# Designing a minibinder against a PPOX class F420-dependent oxidoreductase

The target is a PPOX class F420-dependent oxidoreductase from Gammaproteobacteria.

Target sequence: MTDPMAQSDLDSDPAHPPEFASAECINLVTRRRNGAEVATPVWFVPWNDKVCLRTATRFGKVKRLRNDPLVRYAACDWDGKVSGPWLEGRAELILATDARATAIDRLLDARYGERRAEMNRLMQAEGMEPIFIAITADAP

Starting binder: MKVLEVKAKDGDKEYILRFKVPDETYEESKKTMDKVGKKYGGDMNDIIEVLWNQLPGIELLEEILLN

Co-folded model of the target and the binder:
Amino acid sequence: MTDPMAQSDLDSDPAHPPEFASAECINLVTRRRNGAEVATPVWFVPWNDKVCLRTATRFGKVKRLRNDPLVRYAACDWDGKVSGPWLEGRAELILATDARATAIDRLLDARYGERRAEMNRLMQAEGMEPIFIAITADAP
Amino acid sequence: MKVLEVKAKDGDKEYILRFKVPDETYEESKKTMDKVGKKYGGDMNDIIEVLWNQLPGIELLEEILLN
């Protein structure tokens, strides 16, 4: 068992294949108004039967999700190389002031450690406004 | 530290993005910037996110509007 908490959470979630338990990232596909798909790898955590992540309000995936909340996502490595099946779902944007954001943020810190701490410092230094995303998987 | 420039767009607005990169990774950073720019169709807000994640030590210095 490589990570008991992450493995346990995802192994008990019938909506998510086992590749999610060991994956560095998900490759998150969001859509432009014209239907074009844009895949961006992101760090994630399971929380409340959802796949959750933090990003920045200025980034393209946030602009796209405000228009179209439907997503596809798959377990992938840091470079976005997919290692398992694609899922479909619906993304909800969660403001940084929401209590759910605090829970997701703590789980991300625990999962990614010092690499995330450096990212938090960079986000603050560059004035990036954080926003969170919770993805509910579509029923199989 | 050296500066690399990437041409990008946000809708119909065109920009030059100027990034500060470490001297020791300059050539690799240039290759990565070219690859990312092509992969994301020049989209400014995707390019910034992806380069920020893939290039340690990178800093966005400025976004210069061209039109």

All structures and binding changes described here are computed predictions, and none is an experimental observation.

## The binder's third strand and first helix

What happens when the binder changes from L to Y at position 60? The variant is expected to be a weaker binder. L60, on the third strand, only grazes the target's R58 and E126, while Y60 makes a backbone hydrogen bond to E126. These contacts do not explain the decline, and the starting sequence remains the working design.

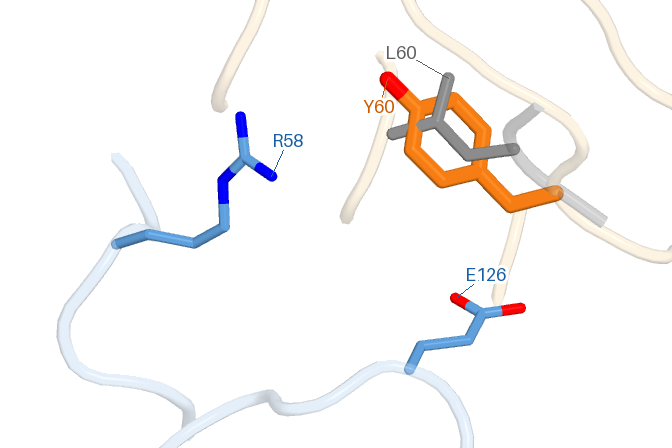
L to Y at position 60 near the target's R58 and E126, with the old side chain gray, the new one orange and target residues blue. Each close-up shows one of several predicted models, with close polar atoms joined by dashes; only those that persist from model to model count as bonds in the text.

How about L to P at position 60, together with E to W at position 63? A far weaker binder is expected, and no reliable pose emerges. Proline may distort the strand, and tryptophan cannot reproduce E63's salt bridge with the target's R58. Either could be responsible, and both are dropped.

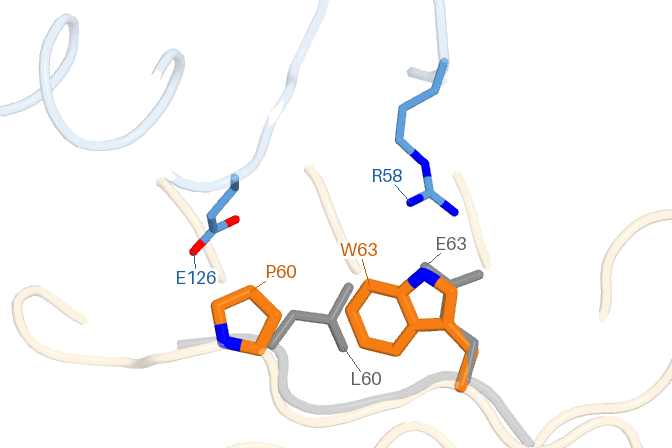
L to P at position 60 and E to W at position 63, laid onto the earlier pose by the target's R58 and E126.

What does K to R at position 39, in the first helix, do? It is expected to make a stronger binder. K39 hardly reaches the target's D79, whereas R39 forms a salt bridge with it, probably helped by arginine's longer reach. Binder contacts with the target's T40, T55 and G60 also appear. R39 joins the working design.

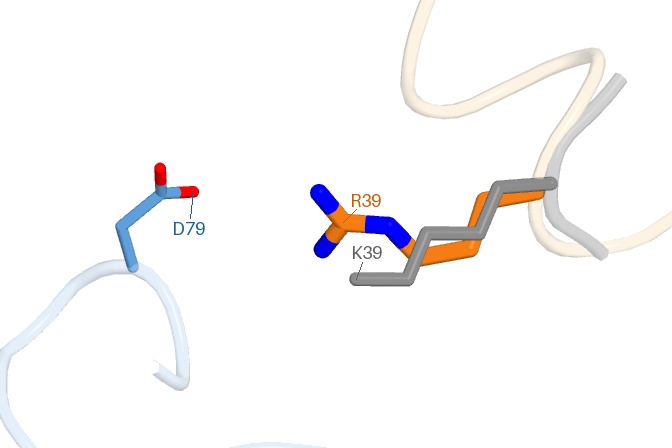
K to R at position 39, beside the target's D79.

## Around the target's F59 and E126

What follows from E to K at position 49, in the second helix? This is expected to be a far weaker binder, with no dependable pose. E49 hydrogen-bonds to the target's T55, rests against F59 and forms a salt bridge with K61. Lysine likely turns that attraction into repulsion, so E49 stays.

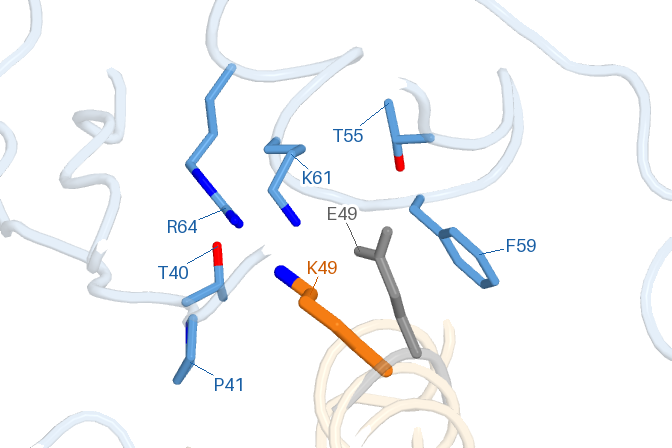
E to K at position 49, laid onto the earlier pose near the target's T55, F59, K61 and R64.

And L to K at position 60? The expectation is a weaker binder. In the working design L60 lies against the target's E126, and K60 keeps that contact while adding a salt bridge. The contacts leave the loss unexplained, and leucine is retained.

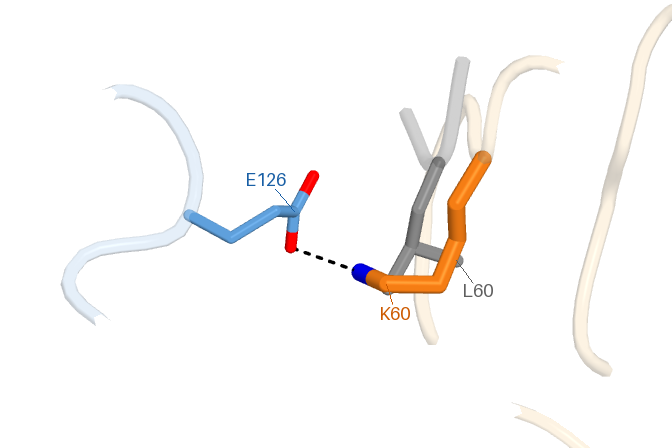
L to K at position 60, beside the target's E126.

How does N to Q at position 45 fare? The result is expected to be a far weaker binder. N45, in the second helix, sits against the target's F59 and shares a backbone-to-backbone hydrogen bond with G60. Q45 merely brushes R58 and G60, and the binder's Q54 and L60 lose contacts too. This suggests a wider loosening of the fit, and N45 stays.

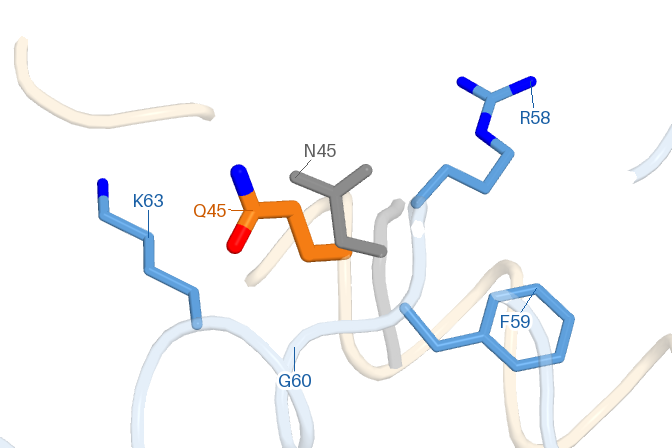
N to Q at position 45, near the target's R58, F59, G60 and K63.

What about N to Y at the same position? Again, a far weaker binder is expected. Y45 still meets the target's F59, but the G60 bond disappears, as do contacts from the binder's E49, V50 and N53. The helix probably sits less well, and the mutation is discarded.

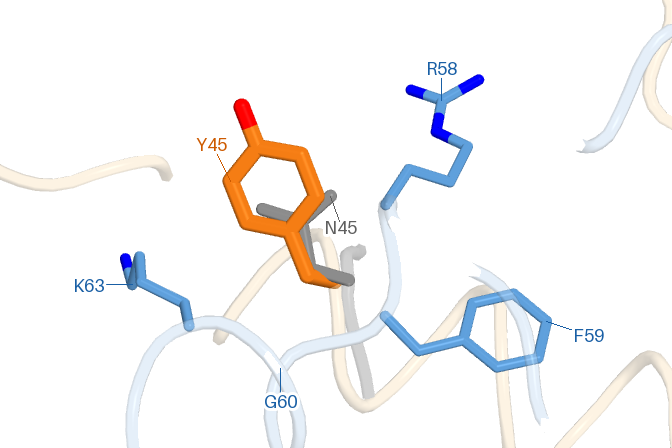
N to Y at position 45, near the target's R58, F59, G60 and K63.

What comes of pairing K to R at position 35 with E to D at position 49? Together they are expected to give a stronger binder. R35, in the first helix, preserves lysine's salt bridge with the target's D79. The shorter D49 gives up T55 but keeps F59 and K61. Meanwhile, the binder's N45 gains a hydrogen bond to R58, and its N53 switches from the backbone of P41 to that of W78. Neither mutation can be credited alone, and both are carried forward.

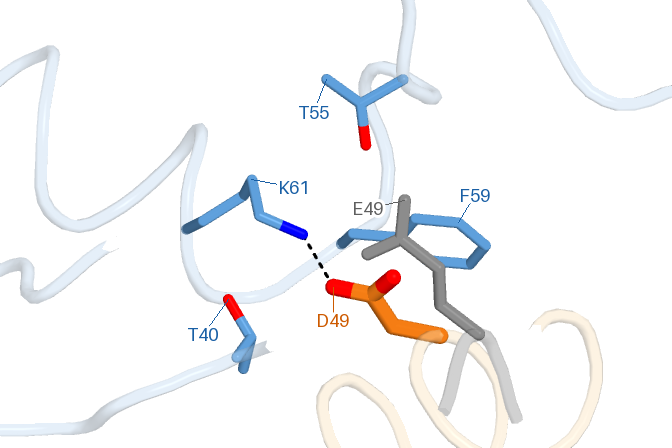
E to D at position 49, among the target's T40, T55, F59 and K61.

What if N to F at position 45 accompanies I to H at position 48? Binding is expected to stay about the same. F45 keeps the packing against the target's R58 and F59, trading the R58 hydrogen bond for a backbone bond with G60. Where I48 touches only F59, H48 also meets R58 and M128 and hydrogen-bonds to R58 and E126. So position 45 can accept a ring, at least alongside H48, but the working design is unchanged.

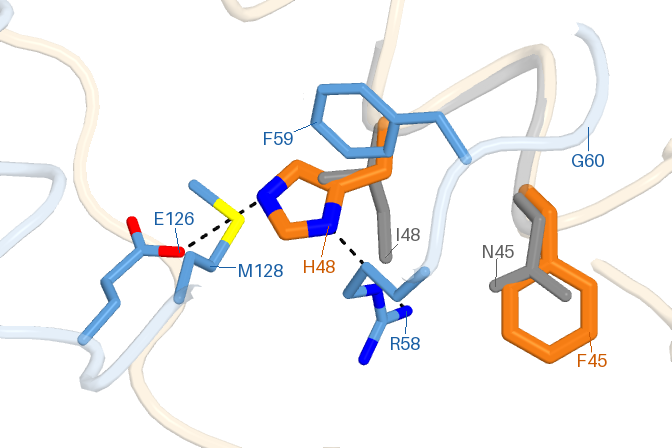
N to F at position 45 and I to H at position 48, near the target's R58, F59, G60, E126 and M128.

## The target's V38 to W43 stretch and its neighbors

What is the effect of Y to R at position 40? The variant is expected to be a far weaker binder and has no trustworthy pose. Y40, in the first helix, lies across the target's V38 and T40 and hydrogen-bonds to the backbone of A39. A flexible, charged side chain seems a poor substitute for that ring, which is kept.

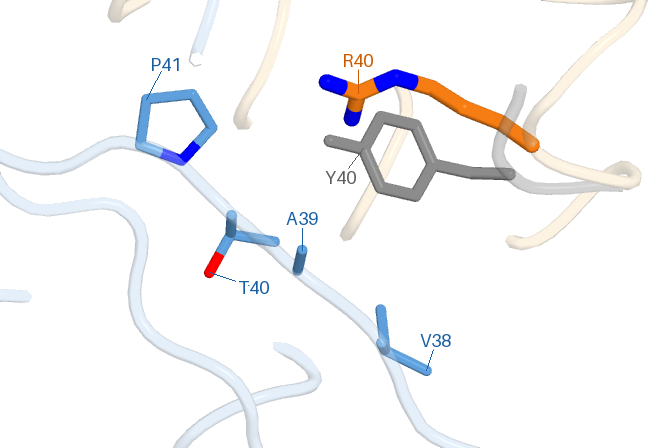
Y to R at position 40, laid onto the earlier pose by the target's V38, A39, T40 and P41.

How does the second helix respond to N to L at position 53? A stronger binder is expected. Asparagine's hydrogen bond to the backbone of the target's W78 gives way to leucine packing against C25, P41 and W43. Covering this nonpolar patch is probably worth more than the lost bond. L53 enters the working design.

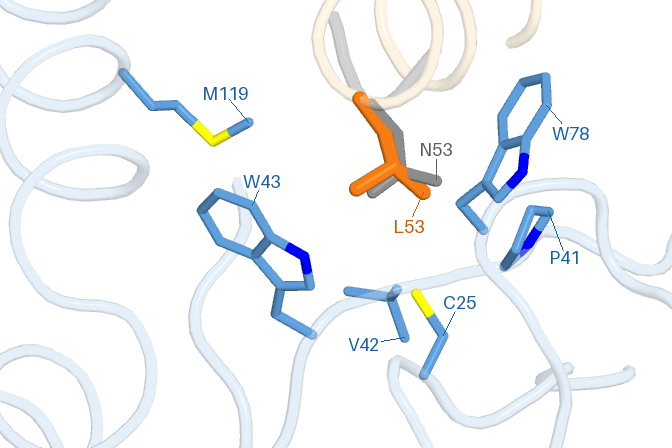
N to L at position 53, among the target's C25, P41, W43 and W78.

What about V to M at position 50, L to N at 53, Q to E at 54 and L to M at 60? The combination is expected to be a far weaker binder. M50 adds the target's P41 to valine's T40 contact, and M60 remains peripheral. N53 leaves the nonpolar patch for W78, undoing the previous gain. E54 loses glutamine's packing on W78 and hydrogen bond to D79, whose charge may repel it. None of these is kept.

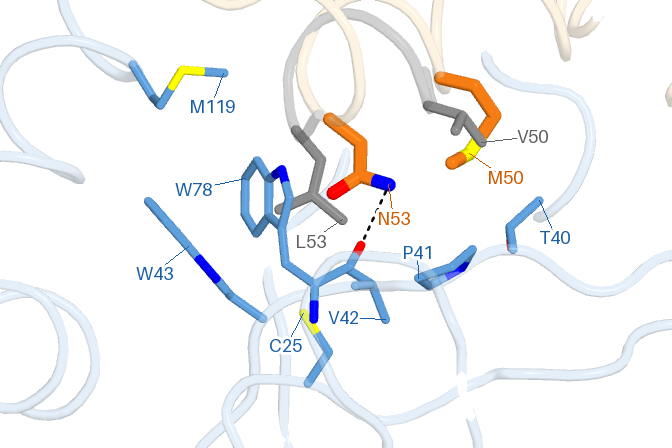
V to M at position 50 and L to N at position 53, near the target's C25, T40, P41, W43 and W78.

How much does Q to M at position 54 matter? The variant is expected to bind about as strongly as the working design. M54 still lies against the target's W78 and replaces the D79 hydrogen bond with packing, while the binder's R39 gains a bond to D79's backbone. Glutamine's bond appears replaceable, though Q54 stays.

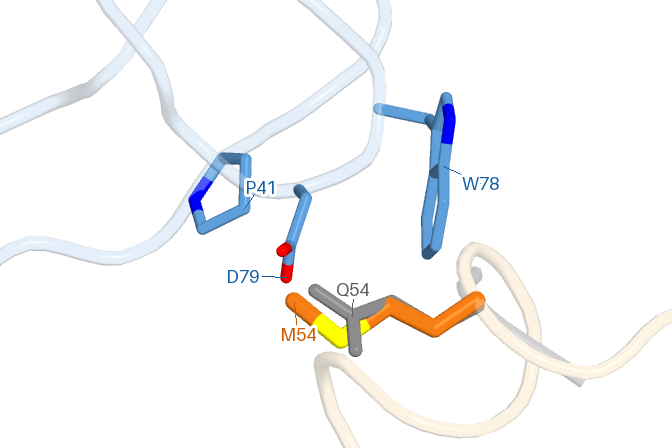
Q to M at position 54, near the target's P41, W78 and D79.

## The target's R58 to K63 and R115 to M128 surfaces

What does I to A at position 48 bring? It is expected to yield a weaker binder. Isoleucine packs against the target's F59, which alanine scarcely reaches. A new salt bridge from the binder's D46 to the target's R32 apparently cannot compensate, so I48 remains.

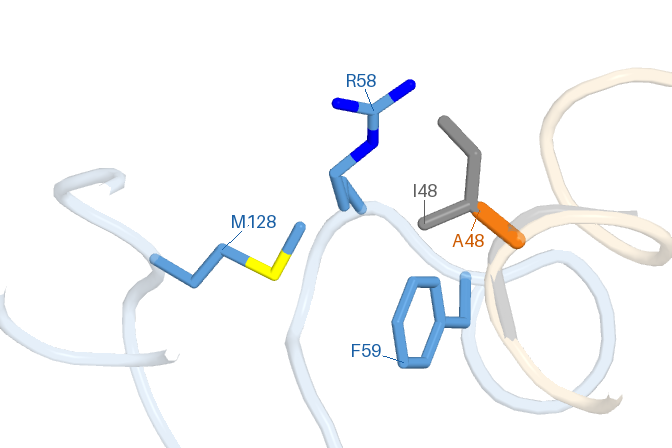
I to A at position 48, near the target's R58, F59 and M128.

What results from D to S at position 10, R to N at 39, D to E at 49 and E to T at 63? A far weaker binder is expected. S10 loses a faint contact with the target's K63, and E49 regains T55. N39 and T63 forfeit salt bridges with D79 and R58, plausibly the main cost, although this trial cannot separate the effects. The set is dropped.

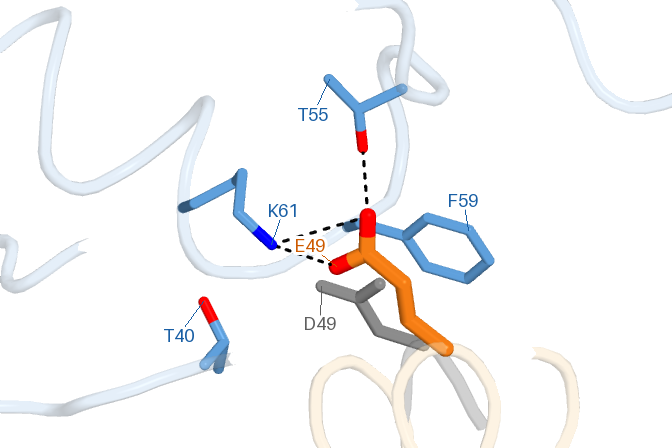
D to E at position 49, among the target's T40, T55, F59 and K61.

And G to A at position 37, W to F at 52, P to R at 56 and L to E at 66? This variant is expected to be a stronger binder. Positions 37 and 66 make no lasting target contact before or after. F52 keeps tryptophan's packing against the target's M119, L122, E126 and M128, loses M123 and adds a backbone hydrogen bond to R115. In the following loop, where P56 makes no stable contact, R56 forms a salt bridge with E118 and lies against R115 despite their like charges. The binder's L53 loses its contact with C25. All four mutations are adopted, with their individual contributions unknown.

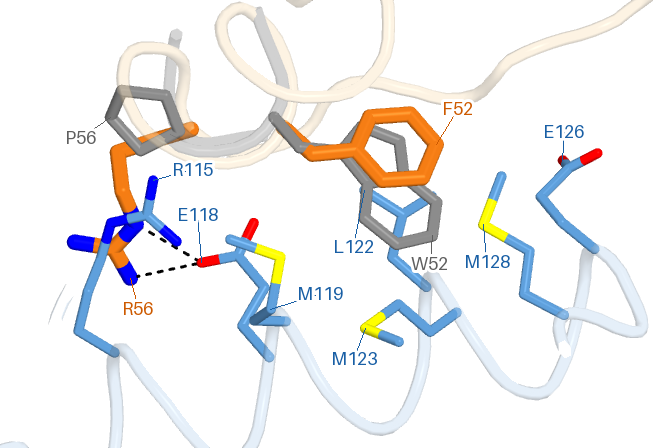
W to F at position 52 and P to R at position 56, near the target's R115, E118, M119, L122, E126 and M128.

What happens with Q to L at position 54? This is expected to be a far weaker binder, and it takes a different pose. Q54 packs against the target's W78 and hydrogen-bonds to its backbone and to D79, whereas L54 only grazes M119. Since methionine is tolerated earlier, leucine's branched shape may matter more than its lack of polarity. Q54 is retained.

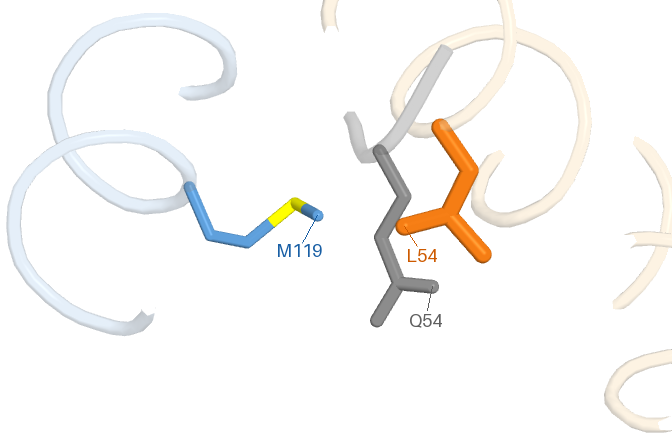
Q to L at position 54 near the target's M119, with the old binder laid onto the new pose.

## What this target wants from a binder

The best design overall carries R35, A37, R39, D49, F52, L53, R56 and E66. It has a confidently modelled interface and is expected to be a far stronger binder than the starting design.

Final binder: MKVLEVKAKDGDKEYILRFKVPDETYEESKKTMDRVAKRYGGDMNDIIDVLFLQLRGIELLEEILEN

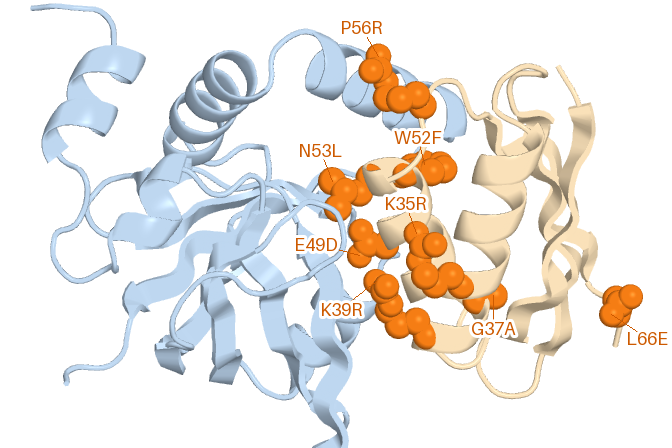
The final complex, with the target pale blue, the binder pale orange and side chains that differ from the start as orange spheres.

The predictions favor nonpolar contacts flanked by complementary charges. The binder's Y40 covers the target's V38 and T40, I48 meets F59, an aromatic ring at 52 rests against M119, L122 and M128, and L53 covers P41 and W43. Binder arginines at 35 and 39 pair with the target's D79, and R56 pairs with E118. Acidic binder residues at 43, 46, 49 and 63 face the target's R32, R64, K61 and R58, respectively.

The predictions also favor keeping the binder's N45, L60 and a long, unbranched, neutral side chain at 54. They argue against arginine at 40, glutamine or tyrosine at 45, alanine at 48, lysine at 49, leucine at 54, and tyrosine or lysine at 60, where even an added hydrogen bond or salt bridge accompanies weaker predicted binding.